The chemical problem at this site was to cover a greasy surface while living with the positive charge around it. The target, a MarR family DNA-binding transcriptional regulator from Catenuloplanes, presented helices in which leucines and valines lay among many arginines. The binder was a 64-residue minibinder with three helices. All structures and outcomes here were predicted by a model, and none was checked by experiment.

Target sequence: MTSADEISDTLGHLHQVLRRAATRRDGERLPDAQVEVLRLVERQPGIRVRDAAEALRTAPNTVSTLVGDLANAGLIARERSPENRREVRLTLTDEARRRIDAYQLRRRALVADALDRLGDDARDRIAAAVPDLRRLVQLLTDGPRHGRAADSRGERAANPQEERVASPREERAASPQRETAMPPRGTGTAP

Starting binder: QPSFFSDEDFERLFRQLEEAAREGNSPDSLAKIIQLLAFLFHAVQARRRGRPFSAEDLFAYFPL

This is the structural model for those sequences.
Amino acid sequence: MTSADEISDTLGHLHQVLRRAATRRDGERLPDAQVEVLRLVERQPGIRVRDAAEALRTAPNTVSTLVGDLANAGLIARERSPENRREVRLTLTDEARRRIDAYQLRRRALVADALDRLGDDARDRIAAAVPDLRRLVQLLTDGPRHGRAADSRGERAANPQEERVASPREERAASPQRETAMPPRGTGTAP
Amino acid sequence: QPSFFSDEDFERLFRQLEEAAREGNSPDSLAKIIQLLAFLFHAVQARRRGRPFSAEDLFAYFPL
């Protein structure tokens, strides 16, 4: 029983509990493609449909249809540029923001209530551990390195080209598709 | 489509985590930090195993 196993199990369980508390509103589920558009607009308010299509690697007509569906659902607003009336910019509506806030508040309230029940001493110990937990997650994000554990975030920002190329190559070579490349072999050649 | 969660998304979440940490130890600030850590840990594990993120996973922490 190692502390690494105990930490991993605890964080995994915490994720599952918080996920259950936040989801399972079947009437509120959106298709994945619509959610991707909403996330993009949330991060880049005022983004144009053409730029959204490029960011999503999706045909402009497909993005326009997704935006239309989201606008009909009251989640995205279209605004015309004063400088160019043919230029349409996308923003989230108040209803979309209320949904984001409600889900976040629900999960946050559950954690805050549990922290209050733990008591001040336990809460203070958890808070004191946050910087180390933040660093731990950063190290897991960066993966193993051949040298010292330098701040790879700063290194990526300063000289990202080689790191980006290596990361996609490594992910592709070690992808689950390569390890699970064979579907069930019970199916011979199809006619 | 590949992952819904990019390197920029990770950097954005780490910035949010850092900002929440600067807000102090209020129950609300700590709860926000814990949510972000739990999601980041899950996201790192999913990436390491080569599993794609779904919109439902992202919806659990950044719902719309």

The binder's second helix carried most of the nonpolar contact, with the first and third adding salt bridges. Each candidate was made from the running best and compared with it. Mutated residues are always the binder's, and the residues they touch are the target's.

## Candidate 1

Proline went in place of Ile34, which lay against the target's Val111 and Leu115, and leucine in place of both Phe59 and Phe62, which had little target contact. The result was a large predicted loss, with no reliable bound arrangement. Proline lacks a backbone NH and may have disrupted the second helix, though it was not tried alone.

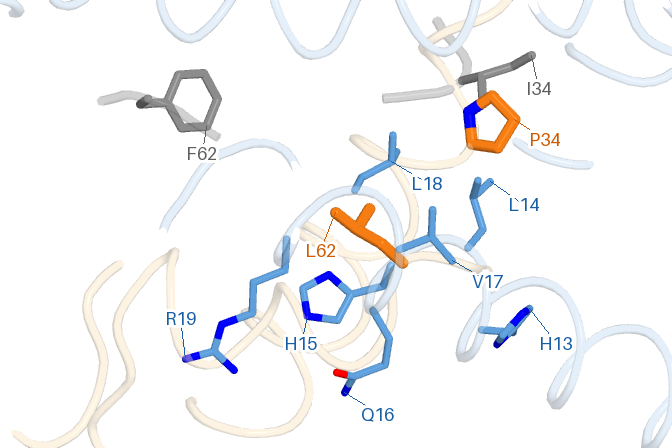
Proline at 34 and leucine at 62, overlaid on the earlier pose near the target's His13 to Arg19, with old side chains gray, new ones orange and target residues blue. Only one of the repeated predictions is pictured each time, with dashes for its possible hydrogen bonds; only those that persist from model to model count as bonds in the text.

## Candidate 2

This candidate had histidine in place of Glu18, which grazed the target's Arg134. Predicted affinity fell, and the model could not place the binder with confidence. Losing a negative charge near that arginine was a plausible cause.

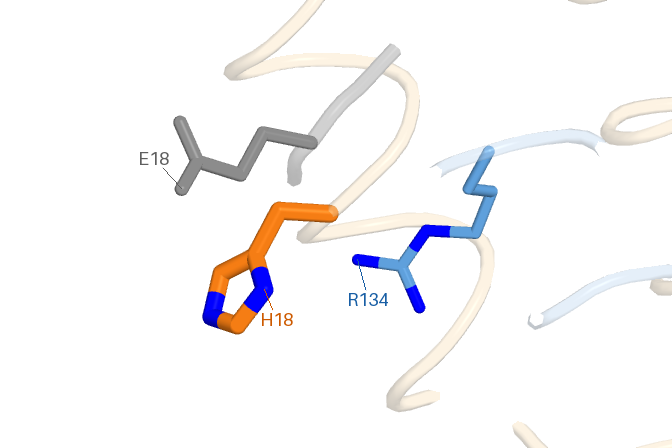
Histidine in place of Glu18, with the target's Arg134.

## Candidate 3

Proline was put in place of Gln1, which brushed the target's Leu56. The candidate came out ahead in the prediction and became the running best. Pro1 only grazed Glu36, too little to explain the gain, although the binder's Phe41 picked up the target's Ile7, Leu136 and Val137.

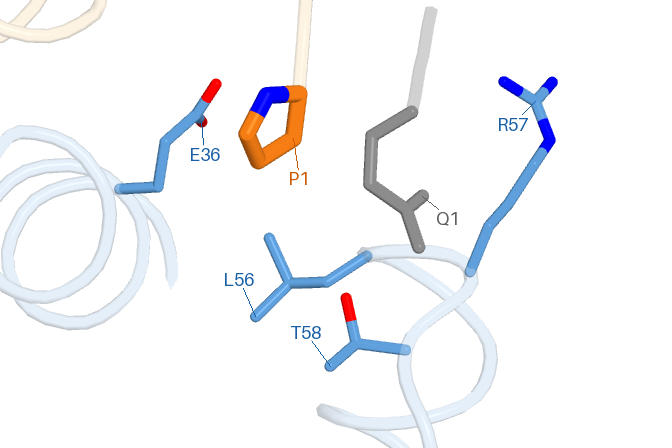
Proline in place of Gln1, with the target's Glu36, Leu56 and Arg57.

## Candidate 4

Aspartate went in place of Gln35, which rested on the target's Arg107 and Arg108 and hydrogen-bonded to the latter's backbone. By the model, this candidate was far less likely to bind. No dependable pose emerged. Charge should have suited the arginines, so perhaps this particular design relied on glutamine's reach and hydrogen bond.

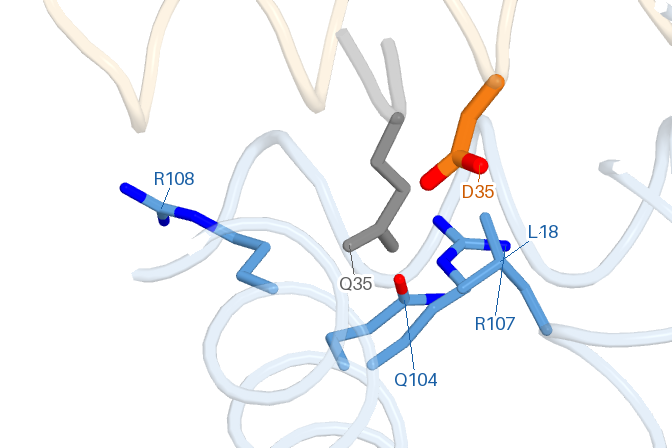
Aspartate in place of Gln35, with the target's Arg107 and Arg108.

## Candidate 5

Here lysine stood in place of Leu37, glutamine in place of Tyr61, and phenylalanine in place of Leu64. Leu37 had touched the target's Leu133 and Arg134; Tyr61 had hydrogen-bonded to His15 and leaned on Arg107; Leu64 had no lasting partner. The set was predicted to be very harmful, leaving the pose uncertain. A positive charge between leucine and arginine was one likely cost, and losing the tyrosine ring another.

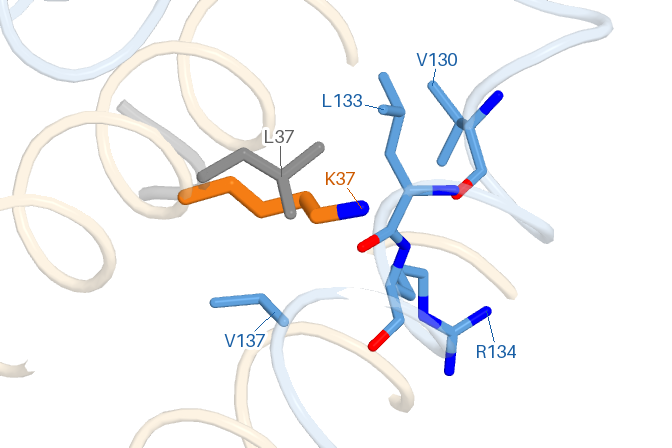
Lysine in place of Leu37, overlaid on the earlier pose beside the target's Leu133 and Arg134.

## Candidate 6

Tyrosine went in place of Pro1, Ala21 and Lys32. The first two grazed the target's Glu36 and Arg134 respectively, while Lys32 lay against the like-charged Arg108. Predicted affinity fell sharply. Tyr1 reached the target's Ala55 to Arg57, Tyr21 met Val130, Pro131 and Arg134, and Tyr32 kept Arg108. However, the binder shifted and its third helix lost contacts, suggesting that the rings fitted at the expense of packing elsewhere.

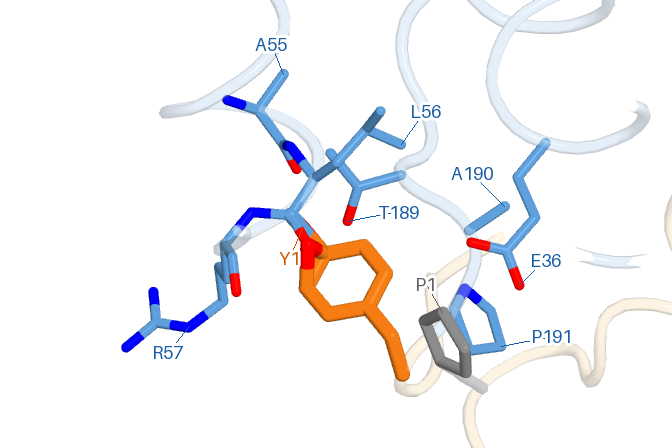
Tyrosine in place of Pro1, with the target's Glu36, Ala55, Leu56 and Arg57.

## Candidate 7

The mutations were leucine in place of Ala55 and valine in place of both Ala60 and Leu64. Ala55 had touched the target's Asp32, Val35 and Glu36, and Ala60 had touched Tyr103, with a backbone hydrogen bond to Gln104. Leu64 was free. The candidate came out behind in the prediction. Both valines found partners, but Leu55 lost Val35 and the pose moved, possibly because leucine crowded a space that fitted alanine.

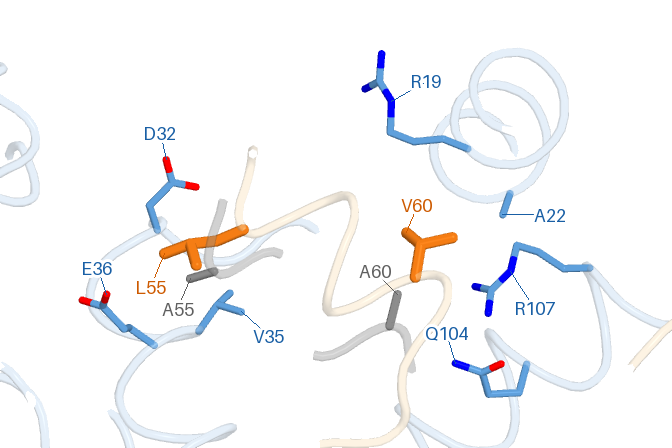
Valine at 60 and leucine at 55, with the target's Arg19, Asp32, Val35, Glu36, Gln104 and Arg107.

## Candidate 8

This candidate carried arginine in place of Ala38, leucine in place of Arg51, and phenylalanine in place of Tyr61. Ala38 sat against the target's Leu14 and His15, Arg51 had no regular contact, and Tyr61 engaged His15 and Arg107. A large predicted loss followed, with no trustworthy pose. Arginine probably overfilled the alanine's space, and phenylalanine lacked tyrosine's hydroxyl; either could have mattered.

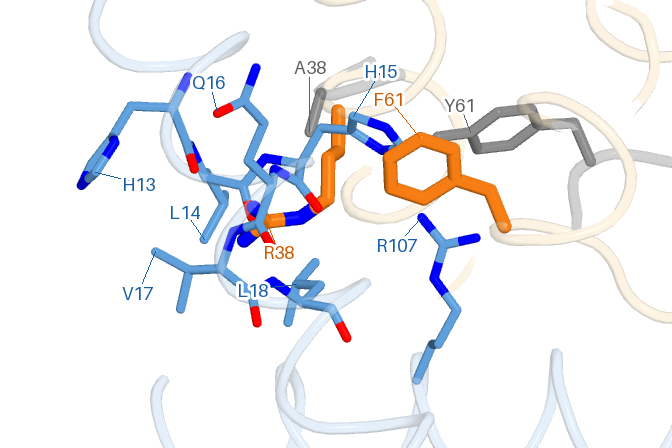
Arginine at 38 and phenylalanine at 61, overlaid on the earlier pose near the target's Leu14, His15 and Arg107.

## Candidate 9

Asparagine went in place of both Pro1 and Arg49, and glutamine in place of Phe10. Pro1 had skimmed the target's Glu36, Phe10 had rested on Thr141, and Arg49 had no partner. The prediction put this candidate far behind. Gln10 kept Thr141, but the binder moved and its third helix lost the target's Arg19, Arg39 and Tyr103. The mutated residues' own contacts did not explain this.

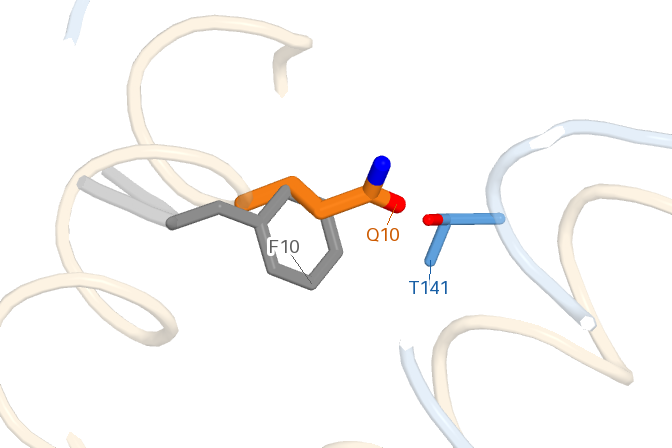
Glutamine in place of Phe10, with the target's Thr141.

## Candidate 10

The mutations were asparagine in place of Pro2, arginine in place of Ser3, and glutamine in place of Leu17. Only Leu17 had a firm contact, with the target's Arg134; Ser3 just reached Glu36. Binding became much less likely by the model, which gave no convincing pose. Glutamine may have covered the arginine's hydrocarbon stem poorly, though its effect was not isolated.

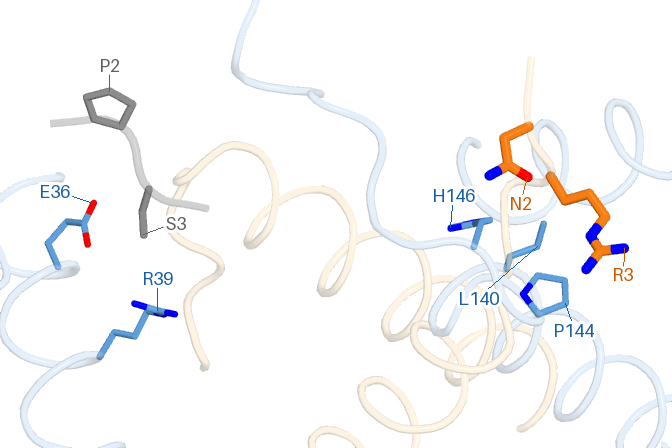
Arginine at 3 and asparagine at 2, overlaid on the earlier pose near the target's Glu36 and Arg39.

## Candidate 11

Leucine was tried in place of Ile34, then in contact with the target's Val111 and Ile126. The mutation was predicted to be harmful. Leu34 kept Ile126 but traded Val111 for Leu115, and as the pose shifted, the binder's Phe41 lost the target's Ile7. Since these side chains are isomers, shape probably mattered here as well as hydrophobicity.

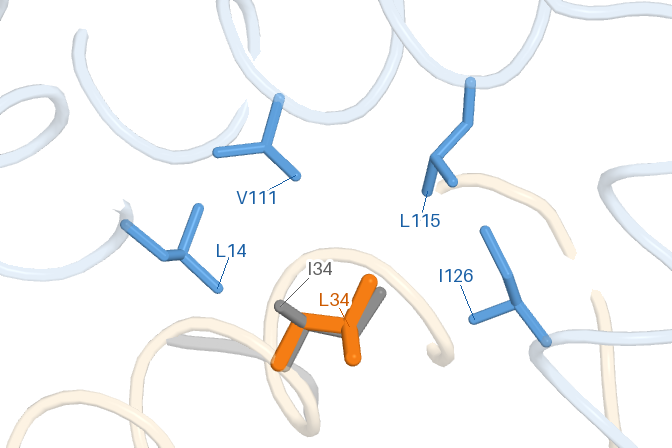
Leucine in place of Ile34, with the target's Val111, Leu115 and Ile126.

## Candidate 12

Tyrosine went in place of Leu17, arginine in place of Lys32, and serine in place of Ala38. The old residues had touched the target's Arg134, Arg108, and Leu14 with His15, respectively. Predicted affinity dropped steeply, and the binder's position was unresolved. Extra bulk at 17 or a hydroxyl against Leu14 might have been responsible, while the repulsion at 32 presumably remained.

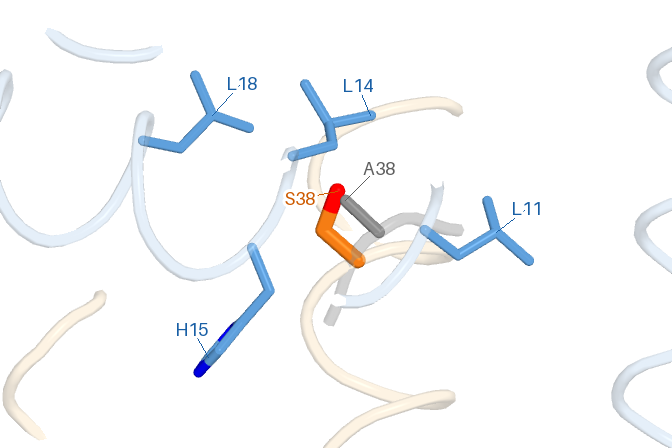
Serine in place of Ala38, with the target's Leu11, Leu14, His15 and Leu18.

## Candidate 13

This candidate had aspartate in place of Glu18, methionine in place of Phe59, and leucine in place of Ala60. Glu18 had grazed the target's Arg134, Phe59 now lay against Val35, Leu38, Arg39 and Ile100, and Ala60 touched Tyr103 and Gln104. Together they gave a predicted gain and a new running best. Asp18 formed a salt bridge with Arg134, Met59 met Val35 and Tyr103, and Leu60 leaned on Arg107 while keeping the backbone bond to Gln104. The salt bridge agreed with the lesson of histidine at 18, but credit belonged to the set.

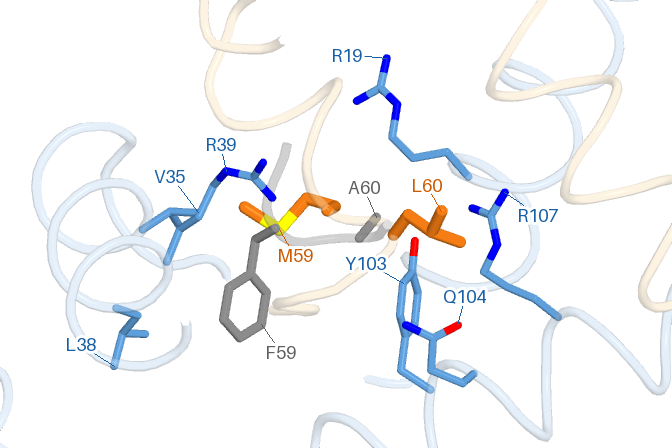
Methionine at 59 and leucine at 60, with the target's Val35, Tyr103, Gln104 and Arg107.

## Candidate 14

Glutamine went in place of Ser6, isoleucine in place of Ala21, and aspartate in place of Gln35. Of these, only Gln35 had a steady partner, the target's Arg107. Predicted affinity rose, and all three were carried forward. Gln6 brushed Arg43, Ile21 covered Val130 and Arg134, and Asp35 formed salt bridges with Arg107 and Arg108. The same aspartate had brought a large predicted loss in candidate 4, so its value apparently depended on the accompanying or intervening mutations.

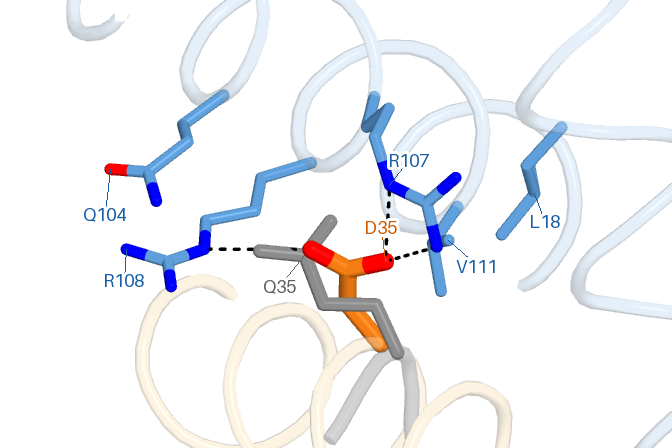
Aspartate in place of Gln35, with the target's Arg107, Arg108 and Val111.

## Candidate 15

Lysine stood in place of Pro27, aspartate in place of His42, and serine in place of Ala55. Pro27 had no persistent contact, His42 lay against the target's His15, and Ala55 against Asp32 and Val35. This candidate came out far behind in the prediction, without a credible pose. Giving up the histidine packing or adding polarity beside Val35 may have contributed.

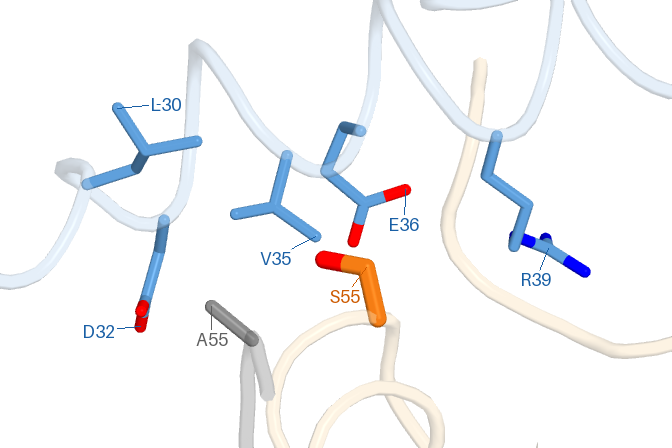
Serine in place of Ala55, overlaid on the earlier pose near the target's Asp32 and Val35.

## What the predictions favored

Candidate 14 was the best overall, far ahead of the start in the prediction and with a confidently modelled interface. It carried Pro1, Gln6, Asp18, Ile21, Asp35, Met59 and Leu60.

Final binder: PPSFFQDEDFERLFRQLDEAIREGNSPDSLAKIIDLLAFLFHAVQARRRGRPFSAEDLMLYFPL

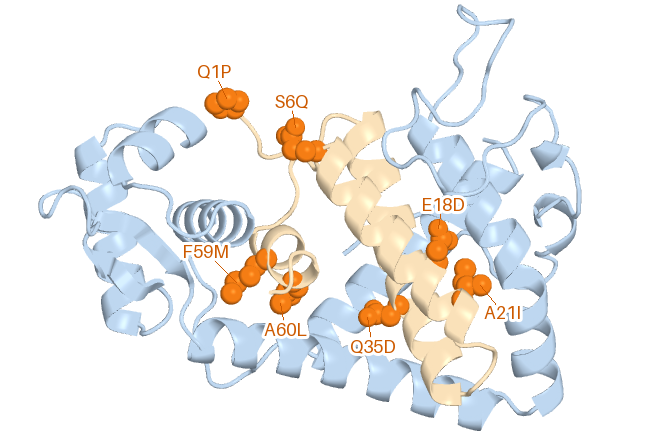
The final complex, with the target pale blue, the binder pale orange, and side chains that differ from the start as orange spheres.

The predictions favored a closely fitted nonpolar face on the binder's second helix: Ile34 against the target's Val111 and Ile126, Leu37 against Leu133, a small Ala38 against Leu14 and His15, and aromatic Phe41 among Leu11, Leu136, Val137 and Leu140. On the first helix, the binder's Phe14, Leu17 and Ile21 covered the target's Arg134 and nearby valines.

Around this core, the preferred design set acids opposite the target's arginines: Asp9 with Arg39 and Arg43, Asp18 with Arg134, Glu56 with Arg19 and Arg29, and, in the right background, Asp35 with Arg107 and Arg108.

The clearest things to avoid, by the model, were leucine at binder position 34 and histidine at 18. Grouped mutations also cautioned, less conclusively, against proline at 34, positive charge at 37 or 38, and replacing Leu17, Ala55 or Tyr61.